Interviewer: The target is an arsenate reductase from a Saprospiraceae bacterium: MSELTENPDQLNIYYLPGSETSKQLMALLEESRVPVHTIDLSKDRITPTQVEELLNGLAMQPEELVSKDSPEFKELFPDVDLDTADWLTMIVKHPEIIRRPIAKRGKKVKVIEVPTEILKFIELETY

The starting nanobody, numbered sequentially like the target, is: EVQLVESGGGVVQPGGSLRLSCVASRIDVRDHVMAWYRQTPGNQRDWLATILVSGRIQYADSVKGRFTVSRDNAKNTVYLQMNSLRPEDTALYYCRDLIDLYWGQGTLVTVSS

A model of the two together, with the target as the first chain:
Amino acid sequence: MSELTENPDQLNIYYLPGSETSKQLMALLEESRVPVHTIDLSKDRITPTQVEELLNGLAMQPEELVSKDSPEFKELFPDVDLDTADWLTMIVKHPEIIRRPIAKRGKKVKVIEVPTEILKFIELETY
Amino acid sequence: EVQLVESGGGVVQPGGSLRLSCVASRIDVRDHVMAWYRQTPGNQRDWLATILVSGRIQYADSVKGRFTVSRDNAKNTVYLQMNSLRPEDTALYYCRDLIDLYWGQGTLVTVSS
């Protein structure tokens, strides 16, 4: 269904509400006036294709995309070690466990560790 | 919605054996990561064992060598074979679907003289 984005230059932000990094990131994007499509990891469904696109753009295996130190992961899955395919299934069912925020634009994907990284990730037009 | 029904609990003497069953509905156990936990009064649930989709099985150190997990896909059932039971194995035993995050209601095992 979503093999192609409706706008391949569209900036997509995968985020978890309430995170300080996510709040600061969104504030920078609002000031920059860049159109943003957001995916709320706490409530939005993500597809296996979307997860595969993130993994490919980040050059990660599924387990590497999981934020194992997060409360969301620790509360749900203590003391388990999964196979690669099982990690992919877990990510699709519980997207709130992944590293976030993530910026995606076409095939370019980056986990945003410091909010200002978003500015280098995108090209901003000066008014 | 997923239903998990555990059975096979009971009273057994130390050194005895029991086999617990977890019958699933509305999921196919073959395609899910299934686990066994137990809980004693006043404590958190302890992980015991997990069977992965591939069939690979992991055990907690406390039960390794005494407990065995198996899966019968035709009966949509996961088993916990418990051997060499000890009084400290007395607990409420739960089956869990880790993919959909469902718990069964539990089956009581009492190991007592």

Designer: Every structure and effect discussed here is computed, not measured.

Interviewer: The binder's S54, in CDR2, hydrogen-bonds to the target's D83. Does S54A reduce predicted binding?

Designer: No, it increases it. Alanine only grazes D83, so the hydrogen bond seems dispensable, perhaps because it barely repays the cost of shedding water. This mutant becomes the parent, the design that further substitutions build on.

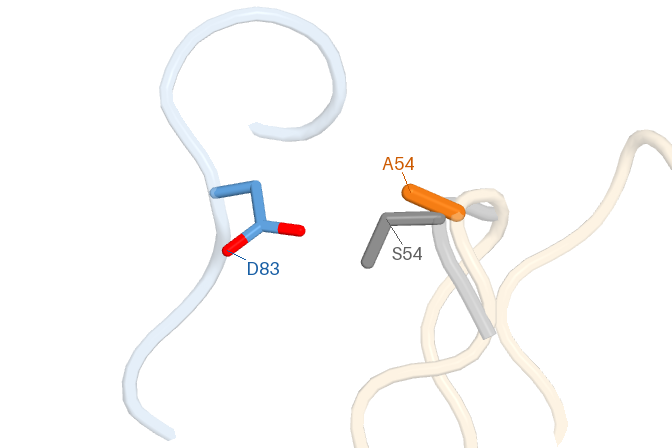
S54A beside the target's D83, with the old side chain gray, the new one orange and the target blue. Each close-up shows one of several predicted models, with close polar atoms joined by dashes; only those that persist from model to model count as bonds in the text.

Interviewer: D31 in CDR1 has no steady contact, and D100 in CDR3 forms a salt bridge with the target's K93. Tell me what D31I with D100Y does to predicted affinity.

Designer: Raises it. I31 makes no steady contact either, while Y100 lies against the target's T89 and K93. The ring may suit lysine's long hydrocarbon stem, but neither substitution can take the credit alone. Both join the parent.

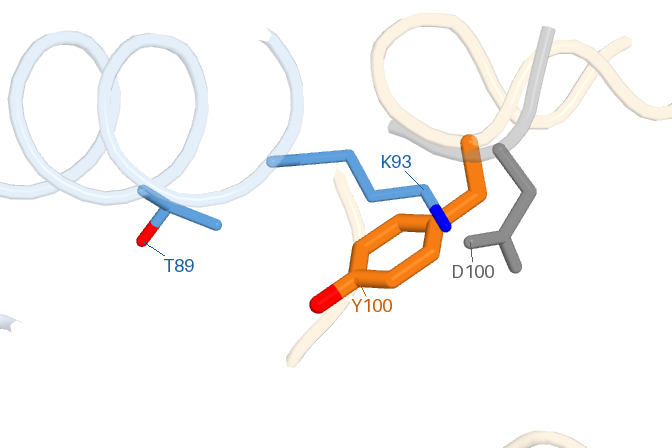
D100Y with the target's T89 and K93.

Interviewer: R56 in CDR2 forms salt bridges with the target's D81 and D83 and hydrogen-bonds to D81's backbone. Assess whether R56L is likely to gain or lose affinity.

Designer: Likely to lose a great deal. No reliable bound arrangement emerges. Leucine offers neither charge nor hydrogen bonds, which this acidic loop probably needs. R56 stays.

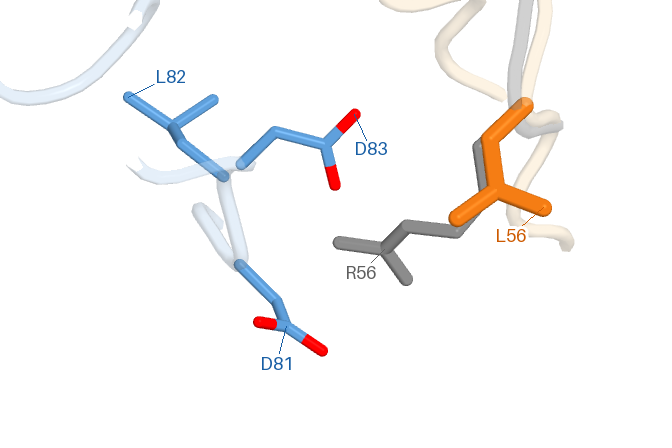
R56L overlaid on the parent's pose, near the target's D81, L82 and D83.

Interviewer: L52 in CDR2 rests against the target's L82 and D83. How's predicted binding affected by L52Y?

Designer: Very negatively. The mutant has no convincing placement on the target. Tyrosine may be too bulky so close to the loop, and the parent keeps leucine.

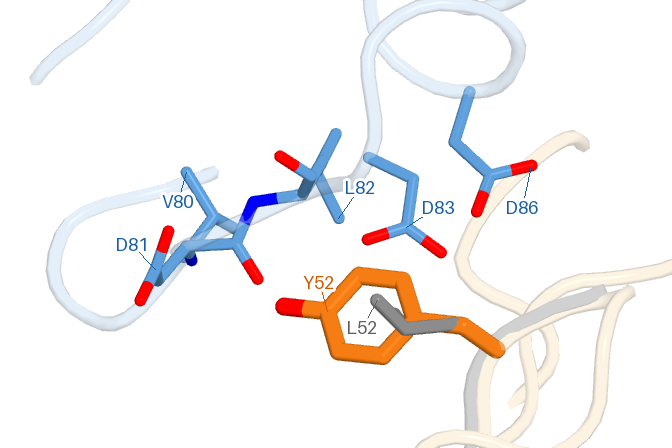
L52Y overlaid on the parent's pose, near the target's V80 to D83 and D86.

Interviewer: V53 in CDR2 touches the target's D86 and hydrogen-bonds to it through the backbone. Should I expect V53Y, paired with R56Y at the salt-bridging arginine, to leave binding intact or change it?

Designer: Change it, much for the worse, with no dependable complex predicted. Losing arginine's charge could be enough, but the two effects can't be separated here. Neither is kept.

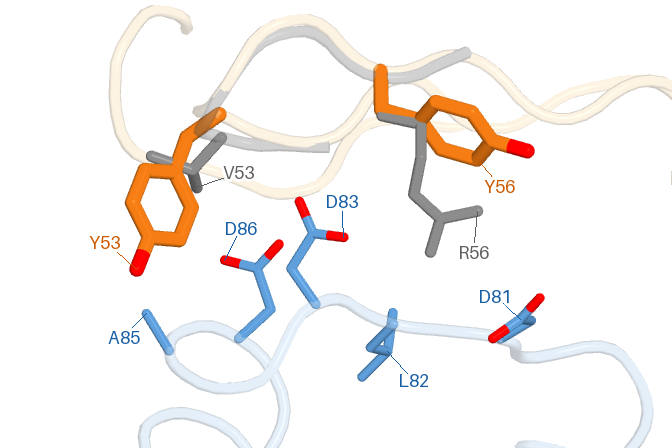
V53Y and R56Y overlaid on the parent's pose, near the target's D81 to D83, A85 and D86.

Interviewer: Back to L52, against the target's L82 and D83. What's L52F likely to do to binding?

Designer: Likely diminish it sharply, leaving the binding position uncertain. Phenylalanine lacks tyrosine's hydroxyl and fares badly too, which points to the ring's bulk. It is dropped.

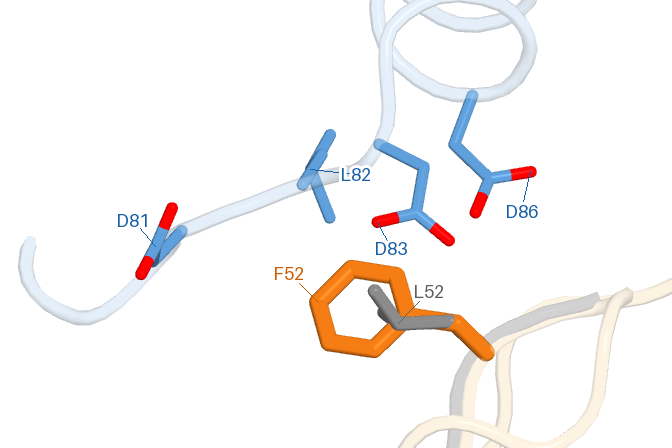
L52F overlaid on the parent's pose, near the target's D81 to D83 and D86.

Interviewer: Does R56I, replacing the arginine that pairs with the target's D81 and D83, reduce predicted binding?

Designer: Yes, severely, and no credible complex forms. Like leucine, isoleucine leaves those carboxylates without their positive partner, the likely cause in both mutants. The parent stands.

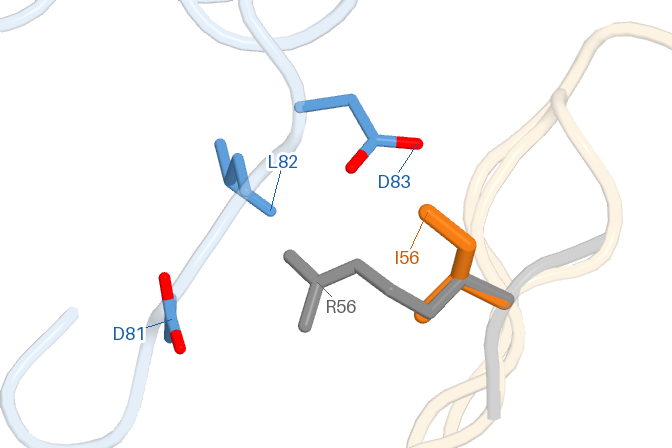
R56I overlaid on the parent's pose, near the target's D81, L82 and D83.

Interviewer: L98 in CDR3 nestles against the target's F77 and V80. Tell me what L98Y does to predicted affinity.

Designer: Lowers it greatly. Tyrosine keeps both contacts and reaches the target's M90, but the binder's V53 loses its backbone bond to the target's D86. The ring may nudge the binder out of place, though the contacts don't explain so large a drop. L98 stays.

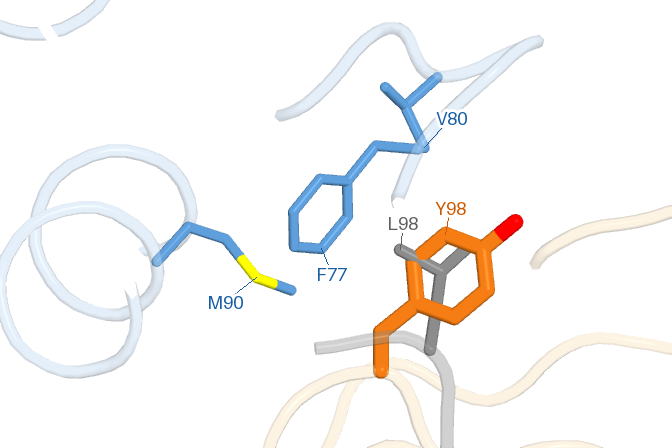
L98Y with the target's F77, V80 and M90.

Interviewer: V33 in CDR1 touches the target's D86. Assess whether V33K is likely to gain or lose affinity.

Designer: Likely to lose heavily, with no settled pose. Lysine beside aspartate sounds attractive, but the target's hydrophobic L82 and M90 are also close, and a long, charged chain may not fit there. Valine remains.

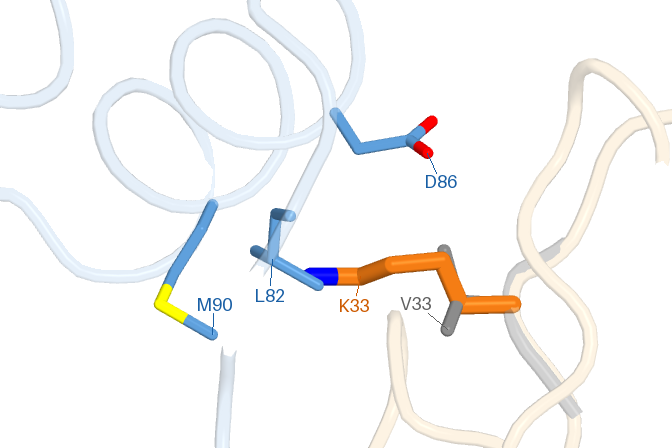
V33K overlaid on the parent's pose, near the target's L82, D86 and M90.

Interviewer: L101 in CDR3 sits against the target's L76, F77 and H94, and V53 against its D86. How's predicted binding affected by V53Y with L101Y?

Designer: Very negatively, and the complex is left in doubt. Either ring could crowd its neighbors. V53Y also appeared in an earlier losing pair, so this says little about L101Y alone. Both are discarded.

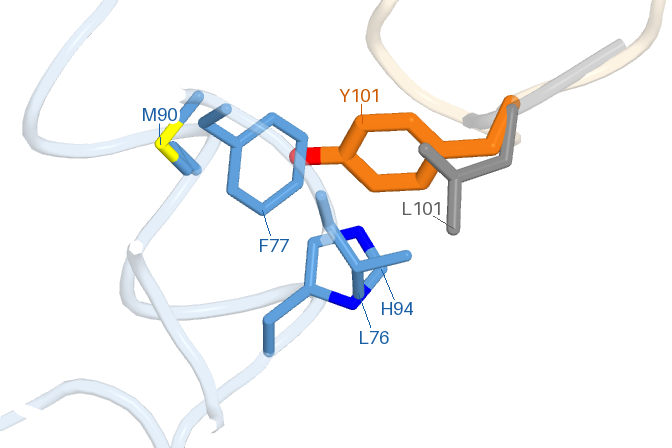
L101Y overlaid on the parent's pose, near the target's L76, F77, M90 and H94.

Interviewer: Q58 in CDR2 lies against the target's D81, hydrogen-bonding to its side chain and backbone. Should I expect Q58N to leave binding intact or change it?

Designer: Change it, for the worse, and the predicted loss is large. Asparagine retains only the backbone bond, and the binder's R56 loses its own bond to that backbone. The same amide on a shorter arm apparently can't sustain the network. Q58 stays.

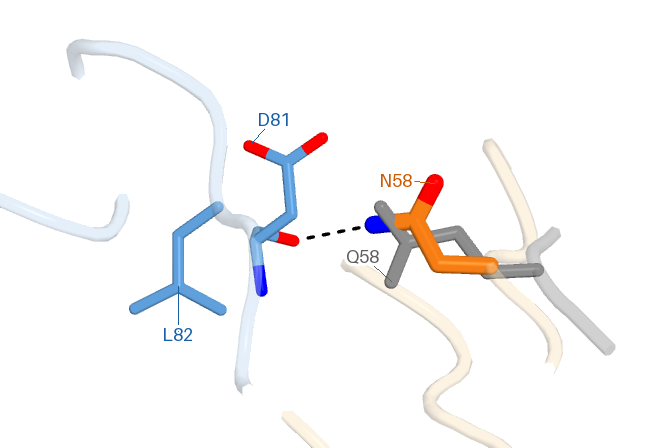
Q58N with the target's D81 and L82.

Interviewer: A54 just brushes the target's D83. What's the reversion A54S likely to do to binding?

Designer: Likely diminish it greatly. Serine regains its hydrogen bond to D83, while the binder's V53 loses its backbone bond to the target's D86. The hydroxyl may hold CDR2 in a less favorable position. Alanine is preferred in both backgrounds and remains.

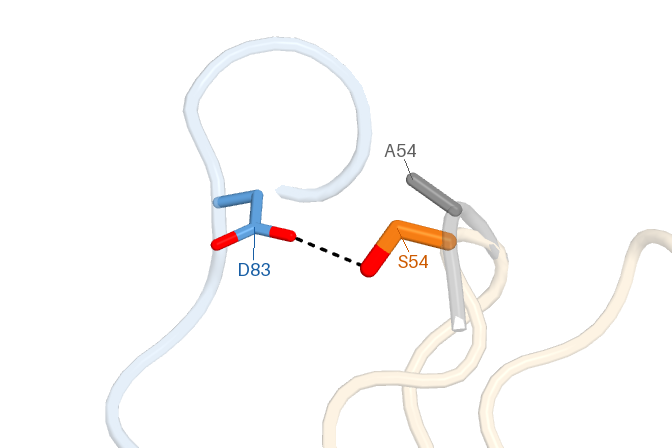
A54S beside the target's D83.

Interviewer: Does V53Y alone, at the valine touching the target's D86, reduce predicted binding?

Designer: Yes, drastically, with no trustworthy pose. The ring is probably too large against this target helix. It could account for both earlier V53Y pairs, so L101Y remains an open question. The parent is unchanged.

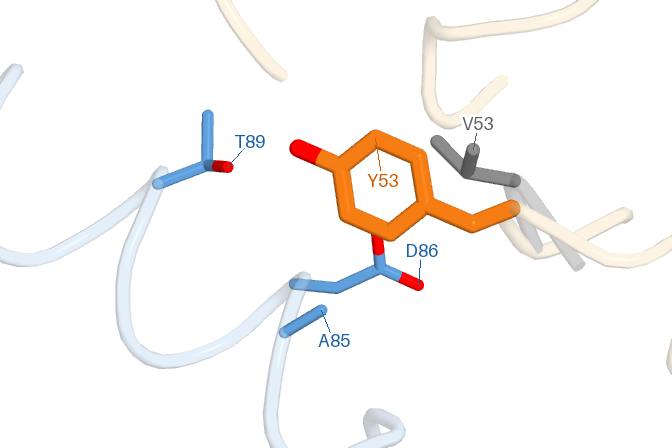
V53Y overlaid on the parent's pose, near the target's A85, D86 and T89.

Interviewer: V53 meets the target's D86, and L98 its F77 and V80. Tell me what V53D with L98D does to predicted affinity.

Designer: Lowers it steeply, and the binder finds no clear seat. One aspartate would face a like charge and the other a hydrophobic patch. Either could be responsible, and neither is kept.

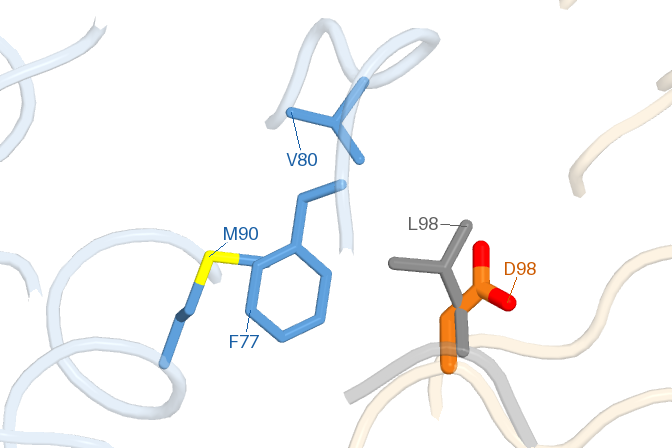
L98D overlaid on the parent's pose, near the target's F77, V80 and M90.

Interviewer: Assess whether L52T, replacing the leucine against the target's L82 and D83, is likely to gain or lose affinity.

Designer: Likely to gain. Threonine keeps both contacts and adds a hydrogen bond to D83. The binder's T50 now touches the target's V80, while R56 and Q58 gain bonds to the backbone of the target's L82 and D79, respectively. A smaller residue seems to let CDR2 settle closer, consistent with the trouble rings cause here. V53 loses its backbone bond to the target's D86, so that loss alone probably doesn't explain the earlier drops. This mutant is the new parent.

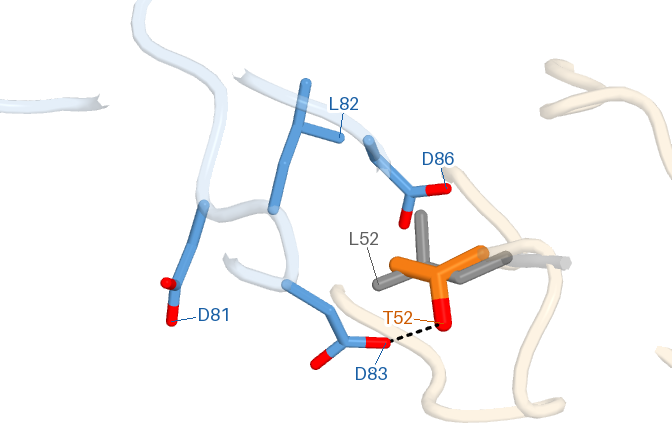
L52T with the target's D81 to D83 and D86.

Interviewer: I99 in CDR3 contacts the target's T89, M90 and K93, and its backbone hydrogen-bonds to the target's H94. How's predicted binding affected by I99F?

Designer: Negatively. Phenylalanine keeps all that and reaches the target's D86, and the binder's V33 picks up the target's L82. But Y100 comes away from the target's T89, suggesting that the ring displaces its neighbor. I99 stays.

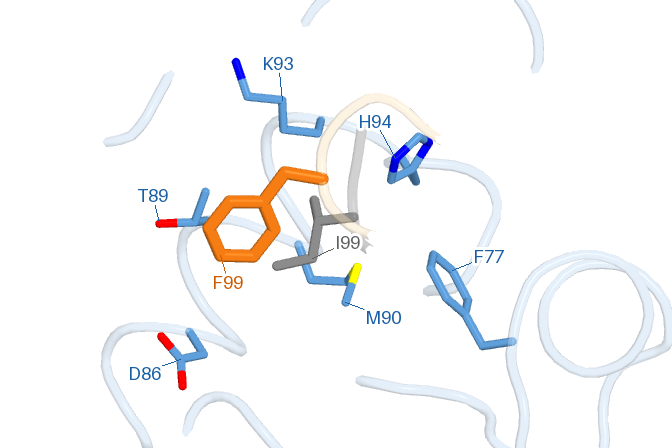
I99F with the target's F77, D86, T89, M90, K93 and H94.

Interviewer: V53 now simply rests on the target's D86. Should I expect V53T to leave binding intact or change it?

Designer: Leave it about intact, by prediction. Threonine keeps the contact and hydrogen-bonds to D86 through both side chain and backbone, while the binder's T52 loses some packing against the target's D83. Its valine-like shape probably fits, but the bonds bring no clear gain, so valine stays.

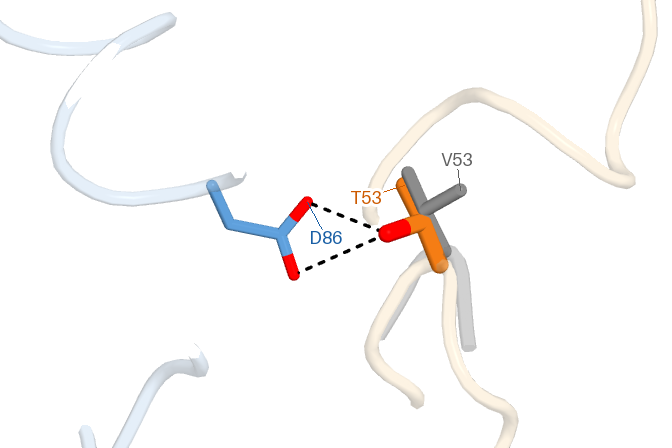
V53T beside the target's D86.

Interviewer: Which design comes out best overall?

Designer: The one carrying D31I, L52T, S54A and D100Y, with a confidently modelled interface and far better predicted binding than the start: EVQLVESGGGVVQPGGSLRLSCVASRIDVRIHVMAWYRQTPGNQRDWLATITVAGRIQYADSVKGRFTVSRDNAKNTVYLQMNSLRPEDTALYYCRDLIYLYWGQGTLVTVSS

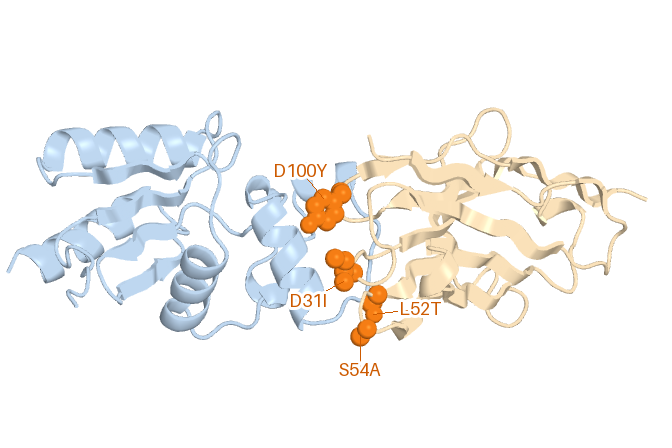
The final complex, with the target pale blue, the binder pale orange and side chains that differ from the start as orange spheres.

Interviewer: What does this target want from a binder?

Designer: Along its acidic loop, D79 to D83, the predictions favor arginine's charge at binder position 56, glutamine's reach at 58, a small threonine at 52 and alanine over serine at 54. Facing the target's D86, they favor compact residues: valine at 33, and valine or threonine at 53.

In CDR3 they favor L98 against the target's F77, and I99 against its T89, M90 and K93. Y100 helps as part of a pair with I31. L101, against the target's L76, F77 and H94, and R96, bonded to the backbone of the target's L76, also line the interface, though neither is tested alone.

The predictions argue against rings at binder positions 52, 53, 98 and 99, lysine at 33, hydrophobic replacements at 56, a shorter amide at 58, and aspartates at 53 and 98 together. Extra contacts or hydrogen bonds seem to help only when the side chain fits and its neighbors keep their hold.